Scientist: The target is a bacterial ASCH domain-containing protein, with this sequence: MTKAEIIALAERCEGADLKALSIKQPYPHHIFHDGKDVENRDWPTKGRGWFIVHAGVSKTELADSQMELPRGGIVGMARIVDCVTEMESHWFFGRYGFVLRDAFPVPLIPCRGQLGFFAPPQEALDALASALRAIAEGMEE

The starting minibinder is: LSFGEVNRYADDPEAAAELMRQLVAENRDDPGFLATLRERLRISREAYSKHPGMRRMRAFARKMIRYYEIGIAEYERLQAAAQ

Predicted structure:
């Protein structure tokens, strides 16, 4: 991703132009760090493009060694490029898979989750925008 | 018929098994289809074993292991019957 693209995402956060999806850990961890390129759901979406990855509070999918993973807030971003009903990947286990690209983590920004795609409160969006601008400041053009 | 249709019925063992047998029958003349089934089985076994806390992933993988095993057995049965 370019500096300009990260700044554009920050502007979208400031303008409340992005939705979040709550995902149980450790699945966001695997999305950011282990090449997990699909989010599994029992419902389809026509939505495409960038969304905010929220880590839910649930511990039900965590191994004992993973209890320190960030939960209860925004943990990064990803981009939906497709919605499929099968995929040759061990990461696919839903009725539908949202195919992901360009996922990246941010430091935890606490906020409540909701079912489905939701609008985070503006305070959380502004904190995410600040984190994105800090990332962009560290990038070369 | 596709693997997506088998996946859709993963929680209905009789339906999923029958769909798997039908999918295999449709592909009985594809010499690469057995390798496809074996690779999908390998992937499902990996998913089941590598992620011990991920209950949804493991539950799905366990079901798919059984359906891919059914598919492999059916493919081999149909090949033997054709000899």
């Amino acid at each position: 991703m370019t500096k300009a693209e990260i700044i554009a995402l920050a502007e979208r956060c400031e303008g409340a132009d992005l939705k979040a999806l709550s995902i149980k850990q450790p699945y966001p961890h695997h999305i950011f760090h282990d090449g997990k390129d699909v989010e599994n759901r029992d419902w389809p979406t026509k939505g495409r493009g960038w969304f905010i990855v929220h880590a839910g509070v649930s511990k039900t999918e965590l191994a004992d060694s993973q209890m320190e993973l960030p939960r209860g807030g925004i943990v990064g971003m990803a981009r939906i490029v497709d919605c499929v009903t099968e995929m040759e990947s061990h990461w696919f286990f839903g009725r539908y898979g949202f195919v992901l690209r360009d996922a990246f983590p941010v430091p935890l920004i606490p906020c409540r989750g909701q079912l489905g795609f939701f609008a985070p409160p503006q305070e959380a969006l502004d904190a995410l925008a600040s984190a994105l601008r800090a990332i962009a400041e560290g990038m070369e053009e | 018929l596709s693997f997506g249709e088998v996946n859709r019925y993963a929680d209905d063992p009789e339906a999923a098994a029958e769909l798997m047998r039908q999918l295999v029958a449709e592909n009985r003349d594809d010499p690469g289809f057995l390798a496809t089934l074996r690779e999908r089985l390998r992937i499902s076994r990996e998913a089941y074993s590598k992620h011990p806390g991920m209950r949804r992933m493991r539950a799905f993988a366990r079901k798919m292991i059984r359906y891919y095993e059914i598919g492999i057995a059916e493919y081999e049965r149909l090949q033997a019957a054709a000899q």

All structures and binding changes here are computed, not measured, and reflect how a structure prediction model rates each variant's interface.

What happens with Asn7His/Ala47Tyr, in the binder's first and third helices?

Colleague: This mutant is predicted to bind more weakly, so the starting design remains our reference. Binder Asn7 only grazes target Thr85, Glu86 and Phe92, while Ala47 rests against target His90. The mutant cannot be placed reliably on the target. Tyrosine may be too large for the alanine's space, but either replacement could be responsible.

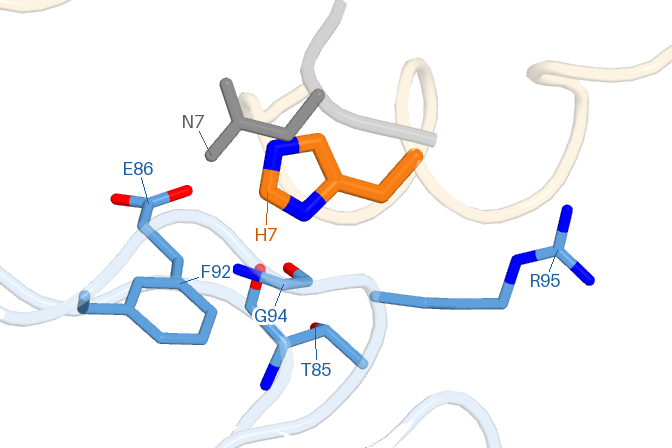
Asn7His is shown with target Thr85, Glu86, Phe92, Gly94 and Arg95, with the old side chain gray, the new one orange and target residues blue. Each close-up shows one of several predicted models, with close polar atoms joined by dashes; the discussion ignores those that don't recur across predictions.

Scientist: What about Glu46Ile, in the third helix?

Colleague: Predicted affinity is higher, and this becomes the reference. The glutamate hardly reaches target His90, whereas isoleucine packs against it, and binder Met54 gains contact with target Trp91. A branched hydrocarbon probably offers the histidine ring a better surface than a flexible, charged side chain does.

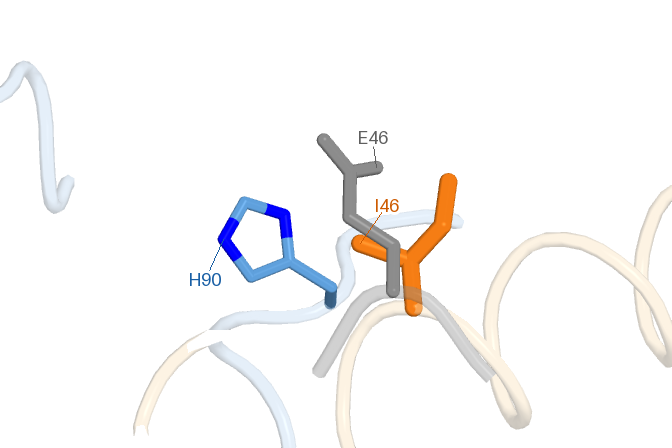
Glu46Ile is shown with target His90.

Scientist: And Ile43Leu, about a turn earlier in that helix?

Colleague: It is predicted to be strongly deleterious, so the reference keeps isoleucine. Binder Ile43 lies against target Glu88, Ser89 and His90, and with leucine no dependable binding arrangement emerges. The two are the same size but branch at different atoms, which suggests that shape matters in this setting.

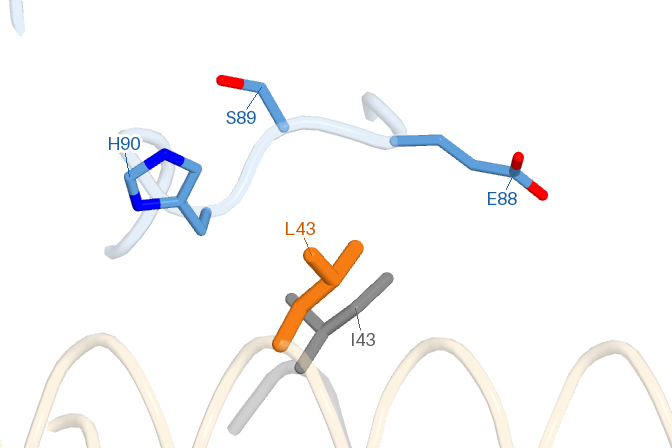
Ile43Leu is shown with target Glu88, Ser89 and His90.

Scientist: How does His51Met fare, in the loop after the third helix?

Colleague: The mutant is predicted to bind much more weakly and is set aside. Binder His51 leans on target Trp91, but the methionine version has no convincing placement. A flexible chain may be a poor substitute for a flat ring against tryptophan.

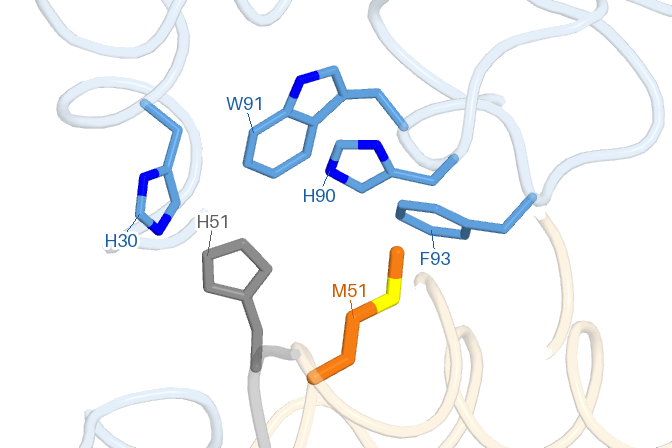
His51Met is overlaid on the reference pose, with target His30, His90, Trp91 and Phe93.

Scientist: What does Asn7Glu do in the first helix?

Colleague: Predicted affinity is far lower, so asparagine stays. In the current reference, binder Asn7 hydrogen-bonds to the backbone of target Thr85; the mutant's contacts are too uncertain to describe. Glutamate lacks the amide's hydrogen-bond donor and would bring negative charge near target Glu86, either of which might contribute.

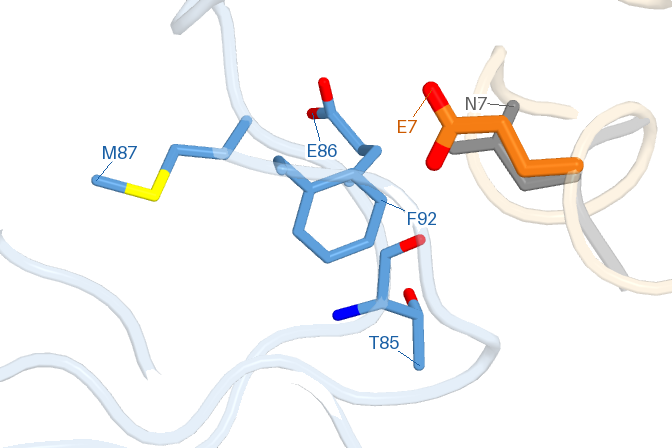
Asn7Glu is overlaid on the reference pose, with target Thr85, Glu86, Met87 and Phe92.

Scientist: And Phe60Ala, in the fourth helix?

Colleague: It is predicted to be neutral, and the reference is unchanged. Binder Phe60 touches target Phe92 and Phe93, while alanine keeps only Phe93. Binder Asn7 switches its hydrogen bond from the backbone of target Thr85 to that of Gly94, and binder Arg40 and Met54 lose their packing against target Glu88 and Trp91, respectively. The large ring appears dispensable.

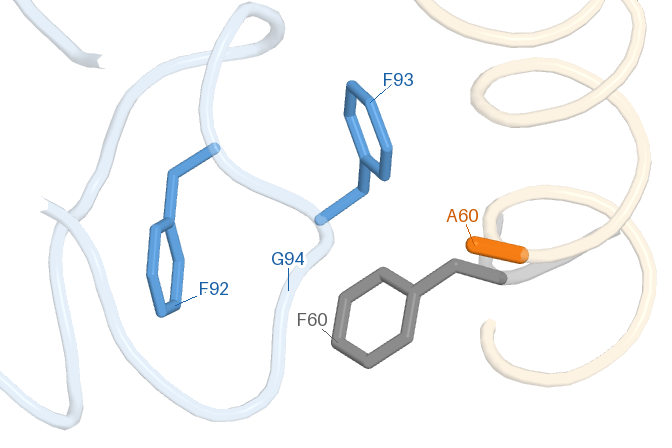
Phe60Ala is shown with target Phe92, Phe93 and Gly94.

Scientist: What comes of Phe3Arg/Met54Tyr, in the first helix and the loop?

Colleague: The pair is predicted to be severely damaging, and neither is kept. Binder Phe3 contacts target Glu86, and Met54 nestles among target Pro26, Tyr27, His30 and Trp91. No trustworthy complex is modelled for the mutant. A rigid tyrosine might not fit where methionine can bend, though its effect cannot be separated from the arginine's.

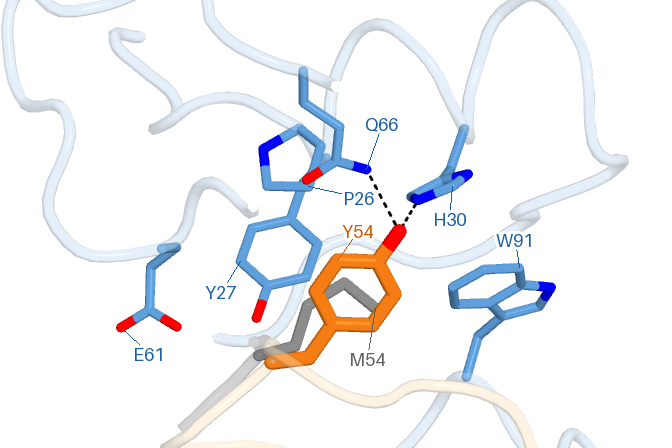
Met54Tyr is shown with target Pro26, Tyr27, His30, Glu61, Gln66 and Trp91.

Scientist: How about Met57Trp, early in the fourth helix?

Colleague: This mutant is predicted to bind far more weakly, so methionine remains. Binder Met57 sits against target Trp91 and Phe93, and with tryptophan the binder's position becomes uncertain. Those aromatic rings plausibly leave room for a slender, adaptable side chain but not for a bulky indole.

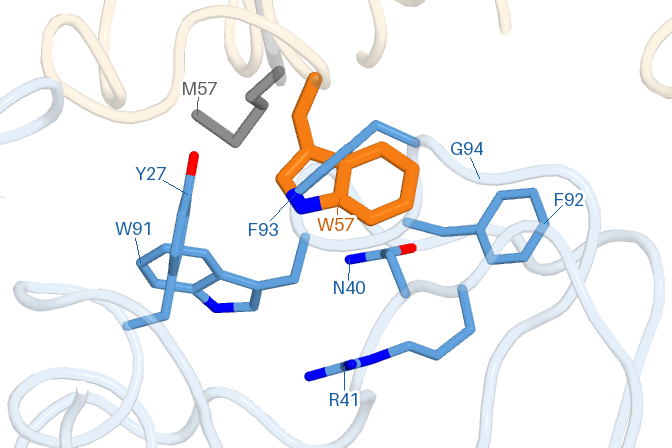
Met57Trp is overlaid on the reference pose, with target residues including Tyr27, Trp91, Phe92 and Phe93.

Scientist: What happens with Glu39Arg/His51Tyr, in the third helix and the loop?

Colleague: It is predicted to bind much more tightly, and both replacements enter the reference. Binder Glu39 has no consistent partner, whereas arginine forms a salt bridge with target Glu88. Tyr51 preserves the histidine's contact with target Trp91 and adds packing and a hydrogen bond to target His90. Nearby, binder Pro52 now meets target Ala63, and the backbones of binder Met54 and target Glu61 hydrogen-bond. Both complementary charge and a longer aromatic side chain could help, so neither gets sole credit.

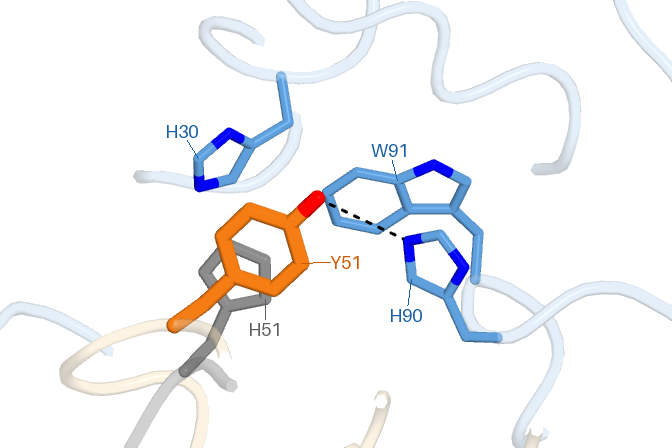
His51Tyr is shown with target His30, His90 and Trp91.

Scientist: What does Phe60His do?

Colleague: It is predicted to be tolerated, with no clear gain, and is not carried forward. Histidine retains the phenylalanine's contact with target Phe93 and hydrogen-bonds to that residue's backbone. Binder Arg39 adds packing against target Glu88, and binder Asn7 trades the backbone of target Thr85 for that of Gly94. The added hydrogen bond may merely repay the cost of taking polar groups out of water.

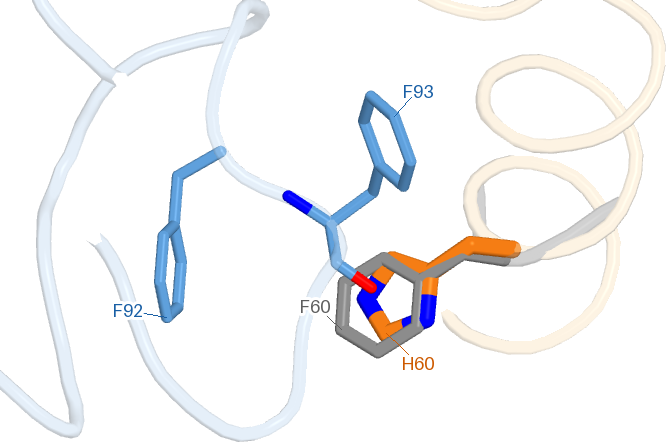
Phe60His is shown with target Phe92 and Phe93.

Scientist: And Ile43Leu on the current reference?

Colleague: Here it is predicted to be beneficial, and it joins the reference. Leucine keeps the contacts with target Glu88 and His90 but gives up Ser89, and binder Asn7 loses its bond to target Thr85. Those losses do not explain the gain. The same replacement is strongly unfavorable without Arg39 and Tyr51, so that pair may change how the helix sits or anchor it well enough to accommodate leucine.

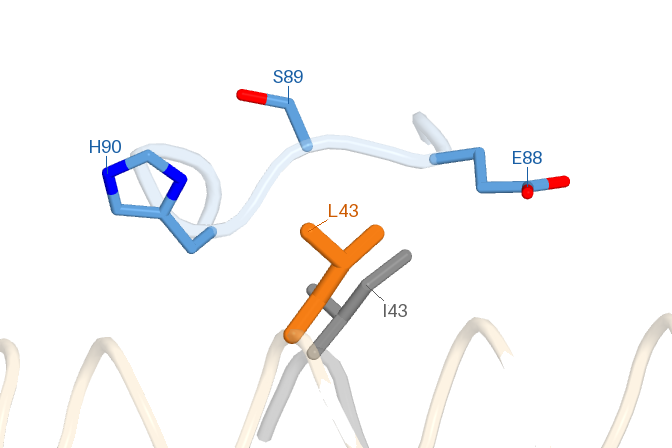
Ile43Leu is shown with target Glu88, Ser89 and His90.

Scientist: How does Asn7Ser/Pro52Phe fare, in the first helix and the loop?

Colleague: Predicted affinity is much lower, and the reference stands. Binder Asn7 only brushes target Thr85, Glu86 and Phe92 at this point, while Pro52 rests on target Ala63. The mutant has no reliable docking position. Losing proline could loosen the loop, but the serine may share the blame.

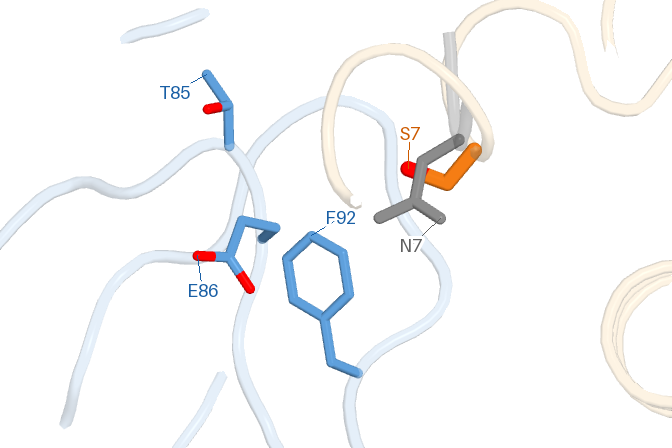
Asn7Ser is overlaid on the reference pose, with target Thr85, Glu86 and Phe92.

Scientist: What about Phe60Tyr?

Colleague: Predicted affinity is about the same, so phenylalanine stays. Tyrosine reaches target Phe92 as well as Phe93, and binder Asn7 gains contact with target Phe92 and hydrogen bonds to the backbones of Thr85 and Gly94. However, binder Pro52 leaves target Ala63, and the backbones of binder Met54 and Arg56 lose their bonds to target Glu61. Gains in one region may offset losses in the other.

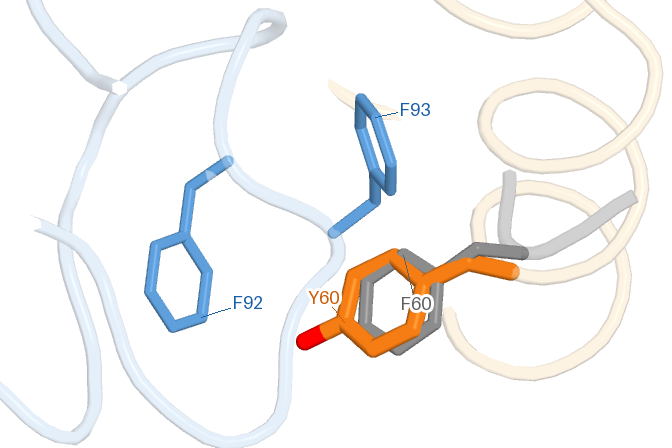
Phe60Tyr is shown with target Phe92 and Phe93.

Scientist: And Gly4His, in the first helix?

Colleague: It is predicted to be deleterious and is dropped. Glycine scarcely meets target Thr85 and Glu86, while histidine presses against both. Meanwhile binder Tyr51 loses its hydrogen bond to target His90, and binder Pro52 loses target Ala63. The added bulk may shift the binder at the expense of more useful loop contacts.

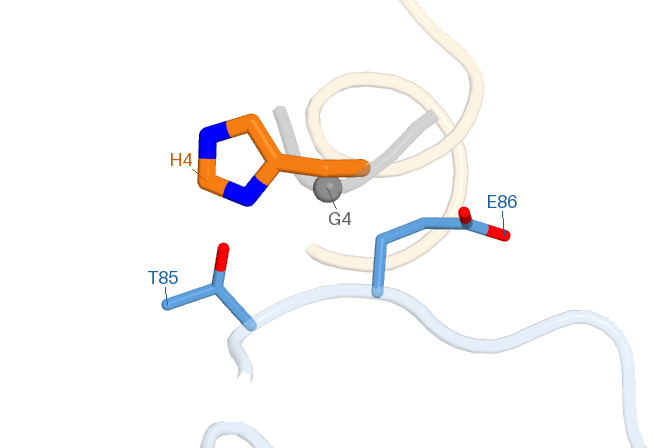
Gly4His is shown with target Thr85 and Glu86.

Scientist: What does Tyr51Thr do in the loop?

Colleague: The mutant is predicted to bind much more weakly, so tyrosine is retained. Binder Tyr51 lies against target His30 and Trp91 and hydrogen-bonds to His90, whereas threonine makes no lasting contact. Binder Pro52, Met54 and Met57 also lose interactions with target Ala63, Glu61 and Tyr27, respectively. New contacts from binder Asn7 to target Thr85 and binder Phe60 to target Phe92 do not compensate. Together with the methionine result, this suggests that the position needs an aromatic ring.

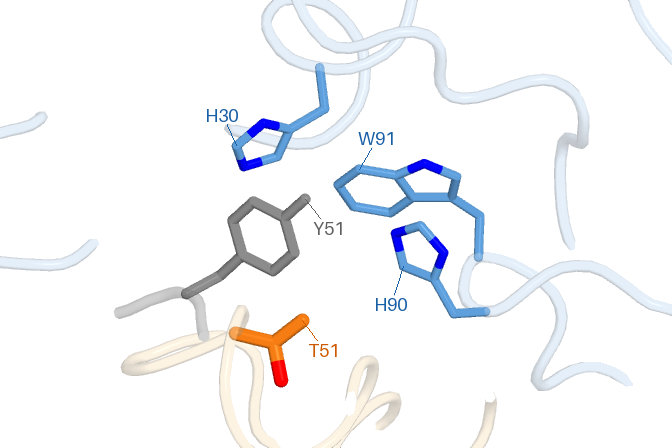
Tyr51Thr is shown with target His30, His90 and Trp91.

Scientist: How about Arg40Asn, in the third helix?

Colleague: It is predicted to be highly damaging and is not adopted. Binder Arg40 forms salt bridges with target Glu86 and Glu88 and also lies along Glu88. With asparagine, no well-defined complex emerges. A short, neutral amide presumably can neither span these acidic residues nor balance their charge.

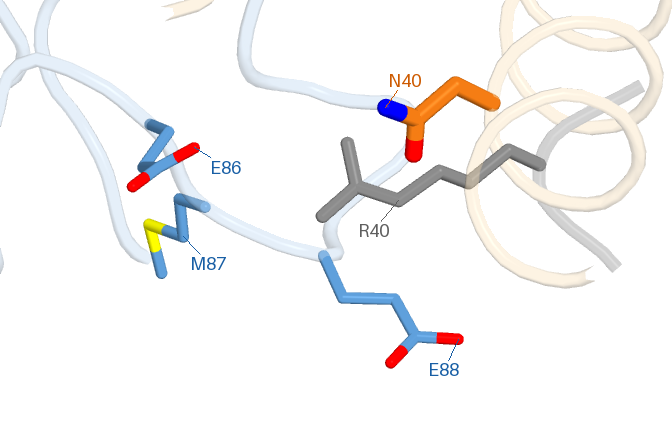
Arg40Asn is shown with target Glu86, Met87 and Glu88.

Scientist: Which design ranks highest overall?

Colleague: The one carrying Glu39Arg/Ile43Leu/Glu46Ile/His51Tyr. It is predicted to bind much more tightly than the start, with a confidently modelled interface. Its sequence is: LSFGEVNRYADDPEAAAELMRQLVAENRDDPGFLATLRRRLRLSRIAYSKYPGMRRMRAFARKMIRYYEIGIAEYERLQAAAQ

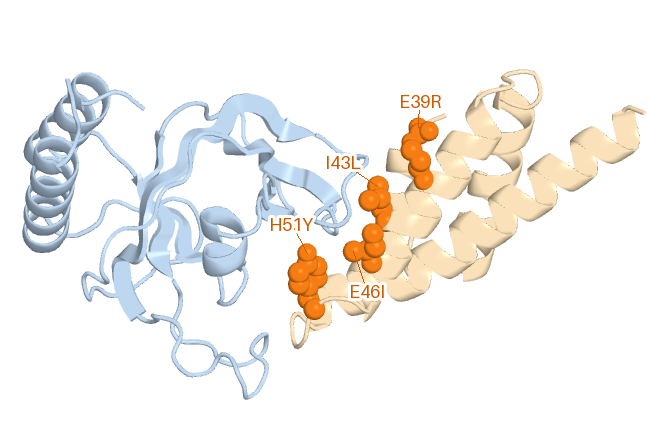
The whole final complex is shown with the target pale blue, the binder pale orange and the side chains that differ from the start as orange spheres.

Scientist: So what does this target want from a binder?

Colleague: The predictions favor positive charge facing target Glu86 and Glu88, supplied by binder Arg40 and probably helped by Arg39. Around target His90 they favor aliphatic side chains: isoleucine at binder position 46, and leucine at 43 once Arg39 and Tyr51 are present. Position 51 appears to need an aromatic ring against target Trp91, with tyrosine also able to hydrogen-bond to His90.

They also favor keeping flexible methionine against the target's aromatic residues at binder position 57 and, less certainly, 54. Binder Ala47 and Pro52 seem worth preserving too, although that evidence comes only from paired replacements. Position 60 is permissive, accepting alanine, histidine or tyrosine with little predicted change.

The predictions argue against glutamate at binder position 7, bulkier residues at 4 and 57, and removing the ring at 51 or the arginine at 40. Extra contacts alone do not ensure higher predicted affinity, and a replacement's value can reverse when the residues around it change.